# Mutating a nanobody against a clostridial poly(A) polymerase

The target was a poly(A) polymerase from Clostridia, possibly a single domain of it.

Target sequence: MKLKKDANLPDFLRTVAQCKDDVYFKTTQGDVLNLKSELSKYIFLAAAASPMDSFLPLGYIECTGKEDEELLNEYICQM

Starting nanobody, numbered sequentially along the chain: QVQLVESGGGLVQAGGSLRLSCAASGRTSSISIFGWFRQAPGKERESVAAIDTRLGITHYADSVKGRFTISRDNSKNTVYLQMNSLKPEDTAVYYCAADDPYRRRVNGEPDYWGQGTQVTVSS

A model of the two together, with the target as the first chain:
């Protein structure tokens, strides 16, 4: 699942916190952030805000729970 | 298993500086995300700073931006918090924490915590 380019990232992360299961952001370069973790979400926001290097476009959201996918749907684009 | 041991806390005058250290040991090969939290008396624990040591990405709480710097020493498995321009409001127990990205979470807490080190800033 790919995040929309214009997604409100703080709102997205607040919605992730309401999810029942883990929600990951992964990149093809091997980065793994569990967005349910307080530390990882701060790194995610910092990476998205500043540079750069297309961190968000190179990554994707991986839900582990079916109900959580529905909760996050408004932040996801079809590609 | 990962162990985190903080050091460098103490008593310092307002305007002063301290450097906290967090030494990581054990199975640290998958651990790249570290942070500092603090808890003042009667308050909830709060995030202070975070670092992804693989990517070099850092994050700071607004209350400490420009005064605190999180870093990793390439000489090994040690994360630092340089605290400058200290204020009485910075008085707290400071905890180092780390994430294991593959560990299942229920509540968002970091996977590993240190024992904490007291920082007291006198006016």
């Amino acid at each position: 699942m790919k995040l929309k380019k214009d997604a409100n990232l703080p709102d997205f992360l607040r919605t992730v916190a309401q999810c029942k299961d883990d929600v990951y952001f992964k990149t093809t370069q091997g980065d793994v952030l569990n967005l349910k973790s307080e530390l990882s979400k701060y790194i995610f926001l910092a990476a998205a805000a500043s540079p750069m290097d297309s961190f968000l476009p190179l990554g994707y959201i991986e839900c582990t729970g079916k109900e959580d996918e529905e909760l996050l749907n408004e932040y996801i684009c079809q590609m | 298993q990962v162990q985190l041991v903080e050091s460098g806390g103490g008593l310092v005058q307002a305007g002063g500086s301290l450097r906290l250290s967090c030494a990581a040991s054990g199975r640290t090969s998958s651990i790249s995300i570290f942070g500092w939290f603090r808890q003042a008396p009667g308050k909830e624990r709060e995030s202070v700073a975070a670092i992804d040591t693989r990517l070099g990405i850092t994050h700071y709480a607004d209350s400490v931006k420009g005064r605190f710097t999180i870093s990793r020493d390439n000489s090994k498995n040690t994360v630092y918090l340089q605290m400058n321009s200290l204020k009485p409001e910075d008085t707290a127990v400071y905890y180092c924490a780390a994430d294991d990205p593959y560990r299942r979470r229920v509540n968002g807490e970091p996977d590993y915590w240190g024992q904490g080190t007291q920082v007291t800033v006198s006016s």

Every structure, and every verdict on whether binding rose, fell or held, came from computation rather than measurement.

## Mutant 1

Changing the nanobody's Leu55 to Asn in CDR2 and Asp99 to His in CDR3 lowered predicted affinity, so the starting design remained the baseline. Asp99 had hydrogen-bonded to target Ser37 and Ser40 and rested against Leu39, whereas Leu55 had only grazed target Asp31 and Phe55. Losing a carboxylate suited to serine hydroxyls was a plausible cause, but the mutant could not be placed reliably and the mutations were not separated.

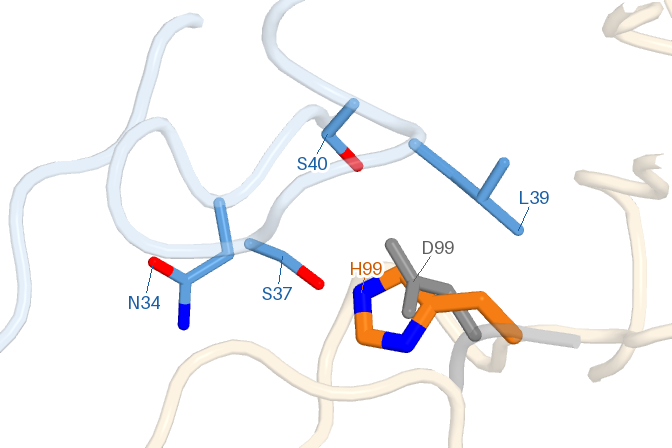
Asp99 to His near target Asn34, Ser37, Leu39 and Ser40, with the old side chain gray, the new one orange and target residues blue. Here and below, any dashes link polar atoms that lie close in one sampled model; only those that persist from model to model count as bonds in the text.

## Mutant 2

With Gly35 to Trp in CDR1, plus Tyr102 to Ile and Arg105 to Asp in CDR3, the modelled interface deteriorated sharply. Gly35 and Tyr102 had made only marginal contact, while Arg105 had lain against target Asn34 and Ser37 and formed a backbone hydrogen bond with Asp22. No dependable binding geometry emerged. Tryptophan may have crowded target Leu39, or the new aspartate may have been repelled near target Asp22.

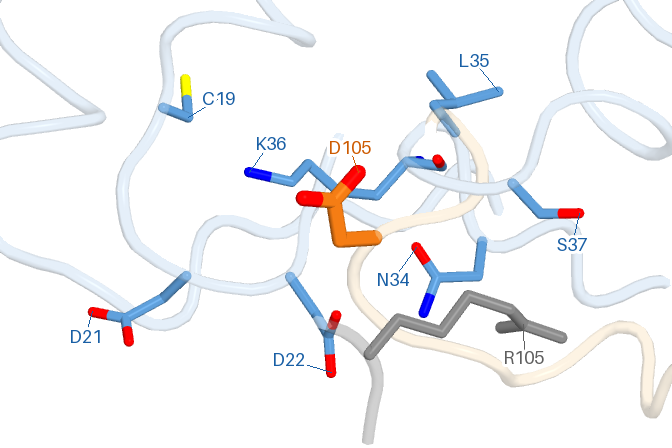
Arg105 to Asp, superimposed on the baseline pose, near target Asp21, Asp22, Asn34 and Ser37.

## Mutant 3

Arg103 to Glu in CDR3 left predicted affinity about the same and was not kept. The arginine had merely brushed target Asp22 and Asn34, and the glutamate found no lasting partner. Tolerance of a full charge reversal suggested that this side chain contributed little.

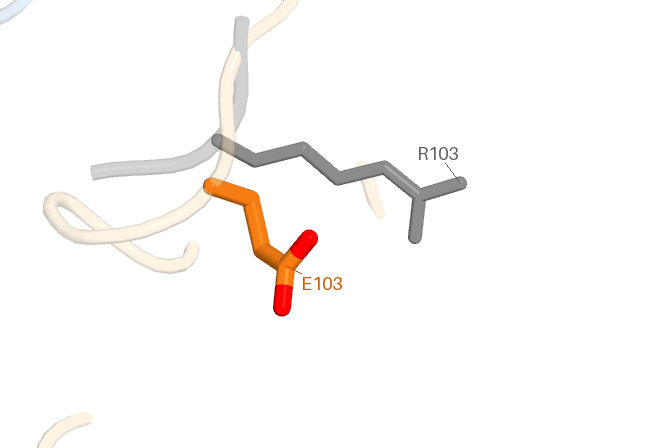
Arg103 to Glu, with no target residue near enough to be drawn.

## Mutant 4

Tyr102 to Val in CDR3 made no appreciable difference to predicted affinity, and the baseline stood. A glancing contact with target Val32 disappeared, while binder Ile33 reached target Ile43 and binder Asp99 bonded to the backbone of target Ser40. The aromatic ring appeared dispensable in this background.

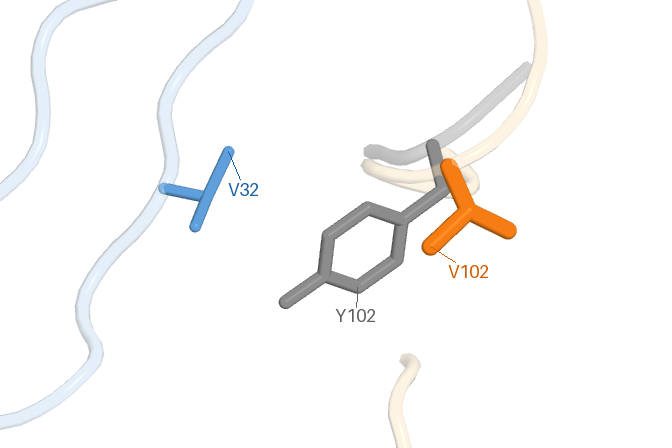
Tyr102 to Val beside target Val32.

## Mutant 5

Leu55 to Arg in CDR2 improved the modelled interface. Where leucine had scarcely reached the target, arginine formed a salt bridge with target Asp31, hydrogen-bonded to Gln29 and lay against Phe55. Its long aliphatic stem and positive tip probably suited this mix of aromatic and acidic surface.

Binder Ile33 and Ile57 also gained contacts with target Ile43 and Phe55, respectively, although binder Asp52 now sat near the like charge of target Asp31. This mutant became the baseline.

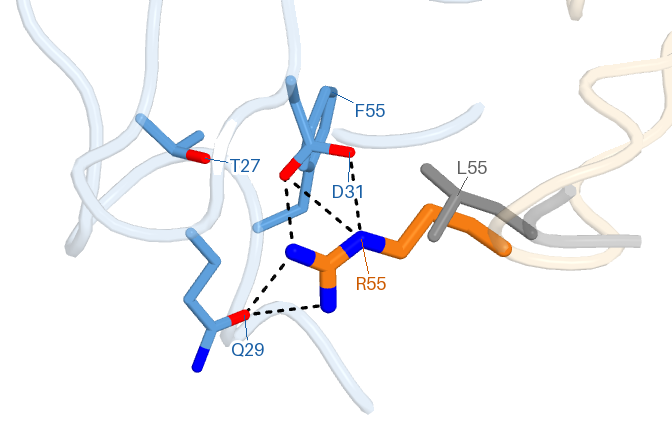
Leu55 to Arg among target Thr27, Gln29, Asp31 and Phe55.

## Mutant 6

Predicted affinity held roughly steady when Asp52 to Ser in CDR2 was paired with Arg104 to Ser in CDR3. Ser52 still touched target Ile43 and removed the like-charge pairing with Asp31. Ser104 exchanged a salt bridge with target Asp21 for a hydrogen bond to Asp22, and binder Asp99 lost its bond to target Ser40. Gains and losses may have cancelled, and neither mutation was retained.

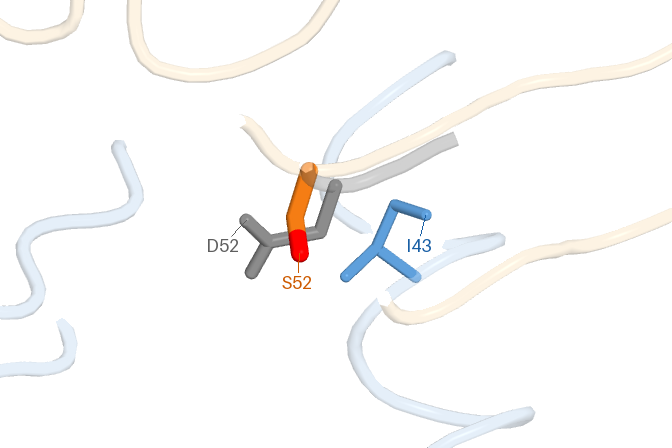
Asp52 to Ser beside target Ile43.

## Mutant 7

Arg105 to Gln in CDR3 had little effect on predicted affinity and was set aside. Glutamine preserved the backbone hydrogen bond with target Asp22 and the contacts with Lys36 and Ser37, losing only Asn34. A positive charge therefore seemed unnecessary here.

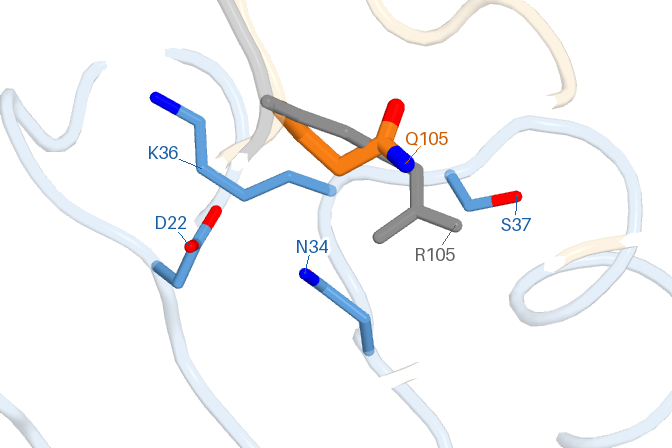
Arg105 to Gln near target Asp22, Asn34, Lys36 and Ser37.

## Mutant 8

Arg55 to Thr in CDR2, together with Pro101 to Ala and Gly108 to Leu in CDR3, gave much lower predicted affinity. The short threonine gave up arginine's network with target Gln29, Asp31 and Phe55, and Ala101 only skimmed target Val32, on which proline had rested. Leu108 kept the main-chain hydrogen bond to target Glu38 and added contact with Lys36. The losses at binder positions 55 and 101 were the likelier causes, though neither was isolated.

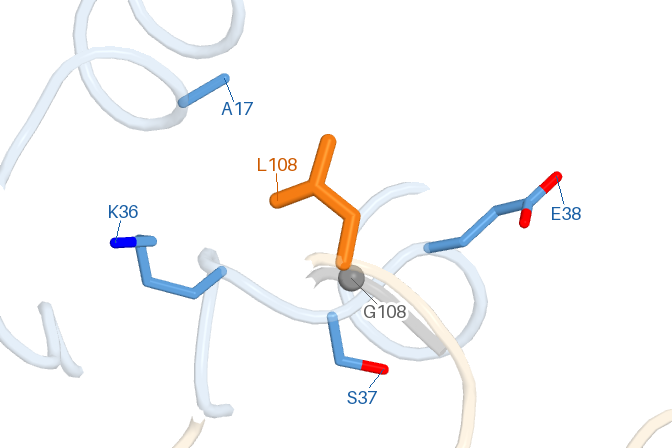
Gly108 to Leu near target Ala17, Lys36, Ser37 and Glu38.

## Mutant 9

After Ile57 to Phe in CDR2 and Pro110 to Leu in CDR3, the modelled interface deteriorated. Phe57 traded target Ala46 for Asp53 and kept its other neighbours. Pro110 had sat against target Leu39, but leucine lay against Asn34, Lys36 and Ser37 instead, and the main-chain bond between binder Gly108 and target Glu38 vanished. The rigid proline may have held this part of CDR3 in register, although Phe57 could have shared the blame.

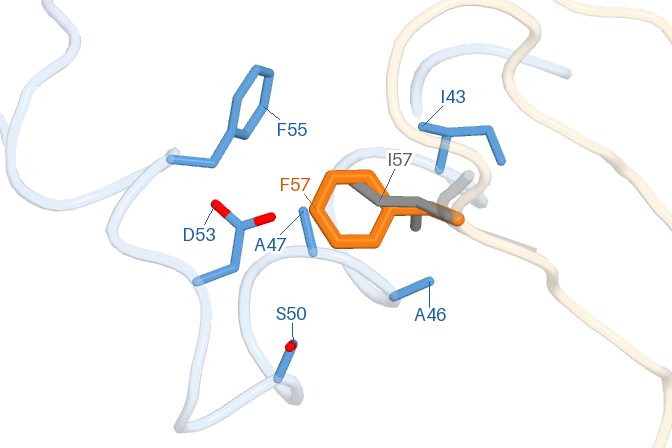
Ile57 to Phe among target Ile43, Ala46, Ala47, Asp53 and Phe55.

## Mutant 10

Asp99 to Glu and Arg104 to Ser, both in CDR3, left predicted affinity essentially unchanged and were not adopted. Despite its extra length, glutamate kept the hydrogen bonds to target Ser37 and Ser40 and the contact with Leu39. Ser104 again bonded to target Asp22, suggesting that the salt bridge to Asp21 was replaceable.

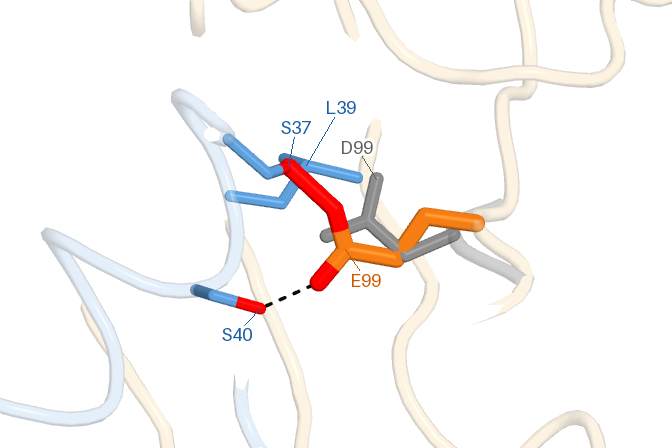
Asp99 to Glu beside target Ser37, Leu39 and Ser40.

## Mutant 11

Asp99 to Tyr, made alone, caused the modelled interface to deteriorate severely. The ring lay across target Ser37, Glu38 and Leu39, and the tyrosine bonded to the Glu38 backbone, but the hydrogen bonds to the serines were gone. Binder Arg105 also lost contact with target Asn34 and Ser37. This site at the start of a target helix apparently favored a carboxylate, for which aromatic bulk was a poor substitute.

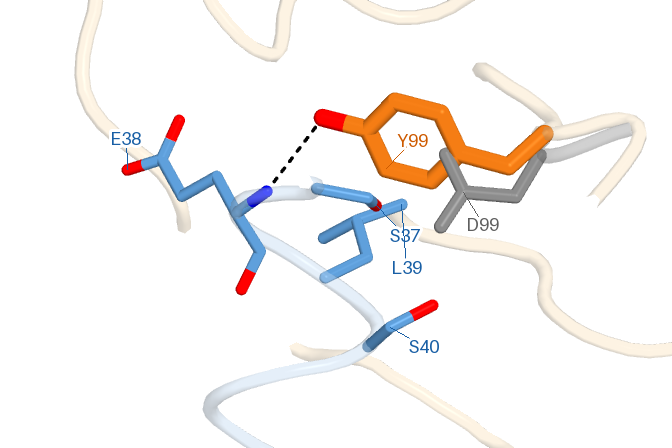
Asp99 to Tyr beside target Ser37, Glu38, Leu39 and Ser40.

## Mutant 12

The CDR3 mutations Ala97 to Met, Arg104 to Tyr and Asn107 to Asp greatly lowered predicted affinity. Tyr104 lost the salt bridge to target Asp21, and binder Ile57 parted from target Phe55. Binder position 97 still only grazed target Leu39, and position 107 still had no stable partner. Because Ser104 had shed the same salt bridge without evident cost, the contacts did not explain so large a decline.

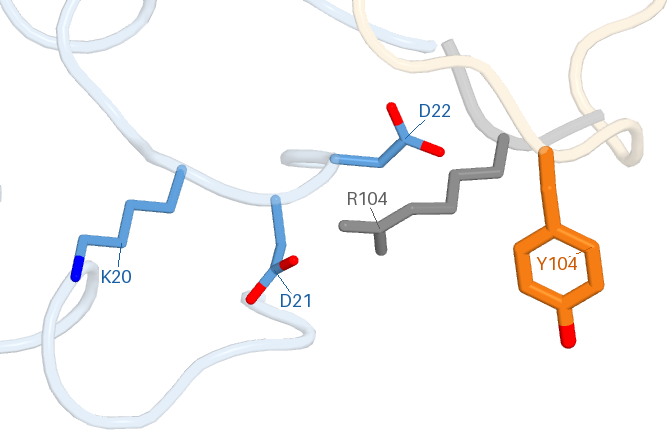
Arg104 to Tyr near target Lys20, Asp21 and Asp22.

## Mutant 13

With Gly108 to Gln in CDR3, predicted affinity stayed about level, and glycine was retained. The main-chain hydrogen bond to target Glu38 survived, so it did not require glycine. The new amide also bonded to target Lys41, but surface hydrogen bonds compete with water, which may explain the lack of benefit.

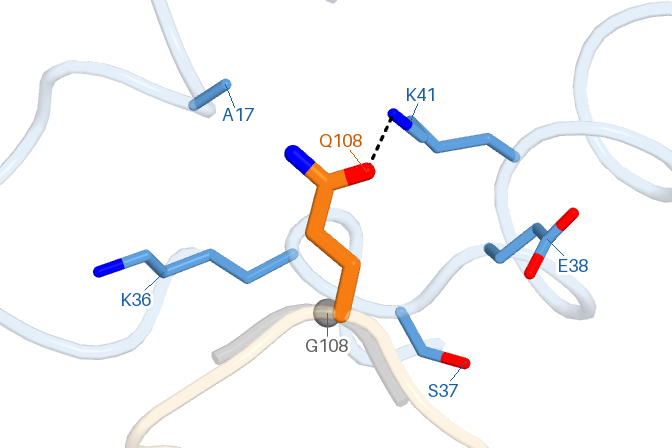
Gly108 to Gln near target Lys36, Ser37, Glu38 and Lys41.

## Mutant 14

When Asp99 to Glu was combined with Arg105 to Lys in CDR3, the modelled interface improved. Glu99 held target Ser37 and Ser40 but no longer touched Leu39, and Lys105 reproduced arginine's contacts. The gains lay between them: binder Pro101 made a backbone hydrogen bond with target Asn34, and binder Tyr102 met target Tyr24.

The loop may have settled more closely onto the target's strands. Glu99 had brought no gain alongside Ser104, which pointed to Lys105 or to the pairing. Both mutations entered the baseline.

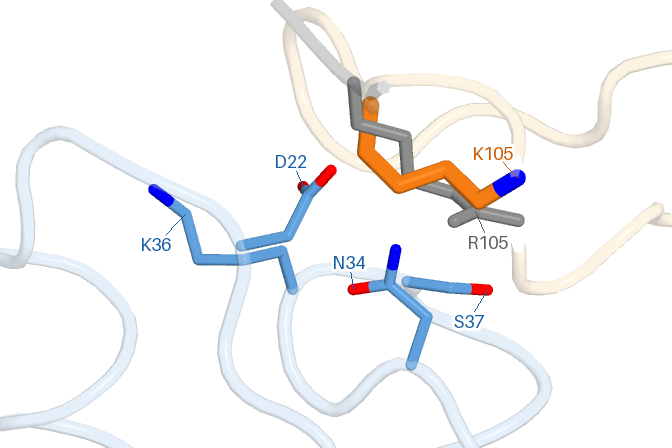
Arg105 to Lys near target Asp22, Asn34, Lys36 and Ser37.

## Mutant 15

Arg55 to Lys and Thr58 to Ile in CDR2, with Tyr102 to Phe in CDR3, resulted in lower predicted affinity. Lys55 kept the polar links to target Gln29 and Asp31 but lost Phe55, perhaps because it lacked arginine's flat guanidinium group. Phe102 lost target Tyr24, while Ile58 remained peripheral. Binder Arg54 also lost its salt bridge to target Asp31 and its bond to the Gln29 backbone, so the cost could not be assigned to one mutation.

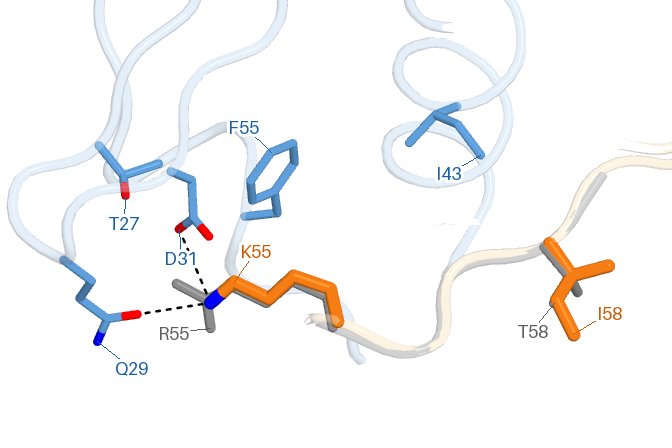
Arg55 to Lys and Thr58 to Ile with target Thr27, Gln29, Asp31, Ile43 and Phe55.

## Mutant 16

For Ser32 to Asn and Ile33 to Val in CDR1, joined by Asp52 to Tyr in CDR2, predicted affinity was higher. Asn32 hydrogen-bonded to the backbone of target Val32, where serine had had no steady partner. The smaller Val33 kept target Leu39 and Ile43 but released Leu33.

Tyr52 replaced the like-charge pairing with a hydrogen bond to target Asp31, and its ring contacted Leu33 and Phe55 as well as Ile43. Tyrosine seemed well matched to a hydrophobic patch with an acidic rim, though this mutant alone could not apportion credit. All three mutations were carried into the baseline.

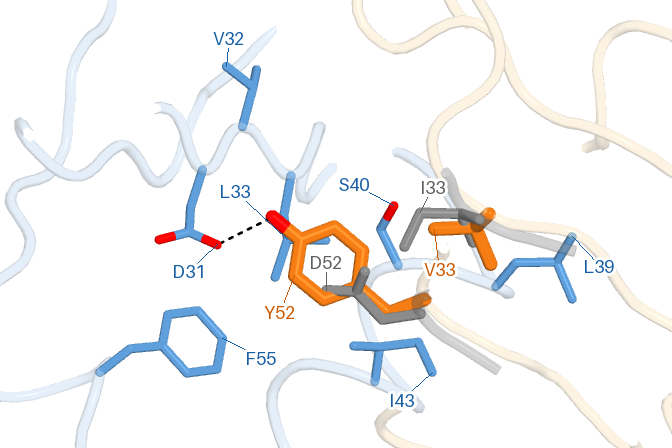
Asp52 to Tyr and Ile33 to Val among target Asp31, Leu33, Leu39, Ile43 and Phe55.

## Mutant 17

Ala50 to Tyr in CDR2 produced no clear change in predicted affinity and was not kept. Alanine had touched only target Ile43, whereas tyrosine also reached Leu39 and Tyr42. However, binder Val33 lost target Ile43 and framework Ser47 lost target Tyr42, so the ring may simply have taken over surface that was already covered.

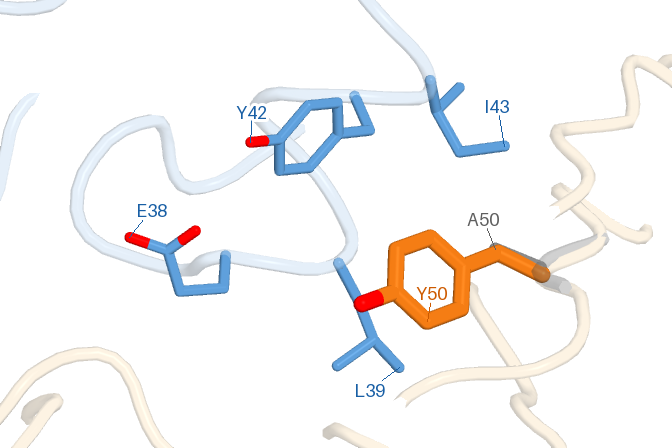
Ala50 to Tyr beside target Glu38, Leu39, Tyr42 and Ile43.

## Mutant 18

Tyr52 to Ser in CDR2 and Pro101 to Tyr in CDR3 made the modelled interface deteriorate. Ser52 retained only target Ile43, and binder Arg54 lost its salt bridge to target Asp31. Tyr101 stayed on target Val32 but switched its backbone hydrogen bond from Asn34 to Tyr24, while binder Tyr102 lost target Tyr24 and Lys26. Either the missing ring at position 52 or the disturbed CDR3 could have been responsible.

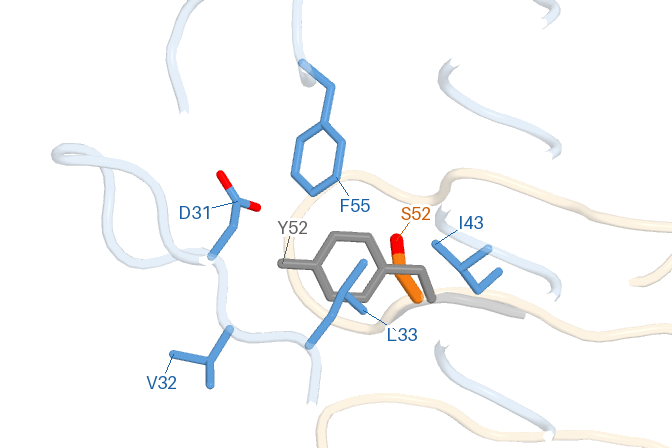
Tyr52 to Ser among target Asp31, Val32, Leu33, Ile43 and Phe55.

## Mutant 19

On its own, Tyr52 to His lowered predicted affinity. Histidine touched target Ile43 but lost Leu33, Phe55 and the hydrogen bond to Asp31. This isolated the value of tyrosine: the smaller, more polar ring apparently could not span the patch and reach its acidic edge.

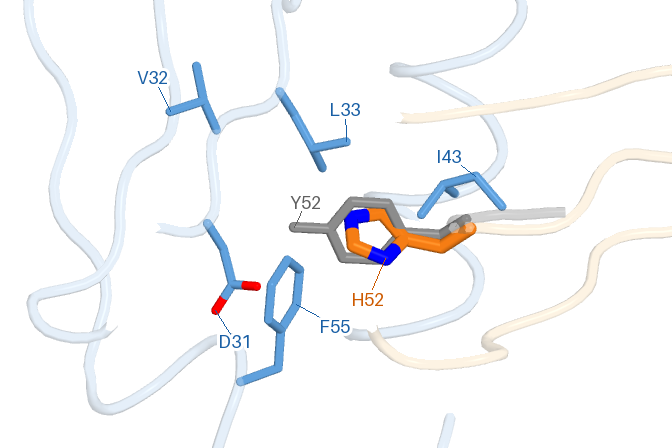
Tyr52 to His among target Asp31, Val32, Leu33, Ile43 and Phe55.

## The resulting design

The best design overall was mutant 16, whose predicted affinity was far higher than that of the starting nanobody and whose interface was modelled with confidence. It carried Ser32 to Asn, Ile33 to Val, Asp52 to Tyr, Leu55 to Arg, Asp99 to Glu and Arg105 to Lys.

Final sequence: QVQLVESGGGLVQAGGSLRLSCAASGRTSSINVFGWFRQAPGKERESVAAIYTRRGITHYADSVKGRFTISRDNSKNTVYLQMNSLKPEDTAVYYCAAEDPYRRKVNGEPDYWGQGTQVTVSS

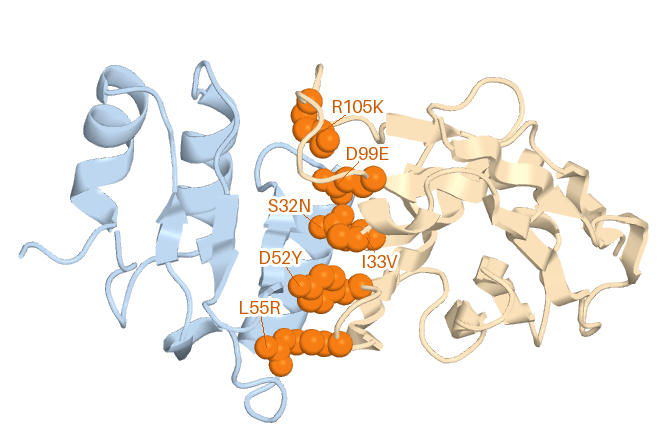
The whole final complex, with the target pale blue, the nanobody pale orange and side chains differing from the start as orange spheres.

## What this target wants from a binder

Around target Asp31 and Phe55, the predictions favored CDR2 side chains that combined a hydrogen-bond donor with a broad packing surface. Binder Tyr52 and Arg55 had the clearest support, and Arg54 added a salt bridge. Target Ser37 and Ser40 were best served by a carboxylate, Asp or Glu, at binder position 99.

The favored model covered the target helix from Leu39 to Ala47 with mostly nonpolar binder residues, including Val33, Phe37, Ala50, Ile57 and Pro110. Binder Asn32, Pro101, Lys105 and Gly108 supplied hydrogen bonds involving the backbone, while positions 103 and 108 each tolerated a very different side chain.

The predictions argued against tyrosine at binder position 99 and histidine at 52. Less certainly, because the mutations came in groups, they also disfavored replacing Arg55, Pro101 or Pro110. Extra contacts alone, as at binder positions 50 and 108, did not raise predicted affinity.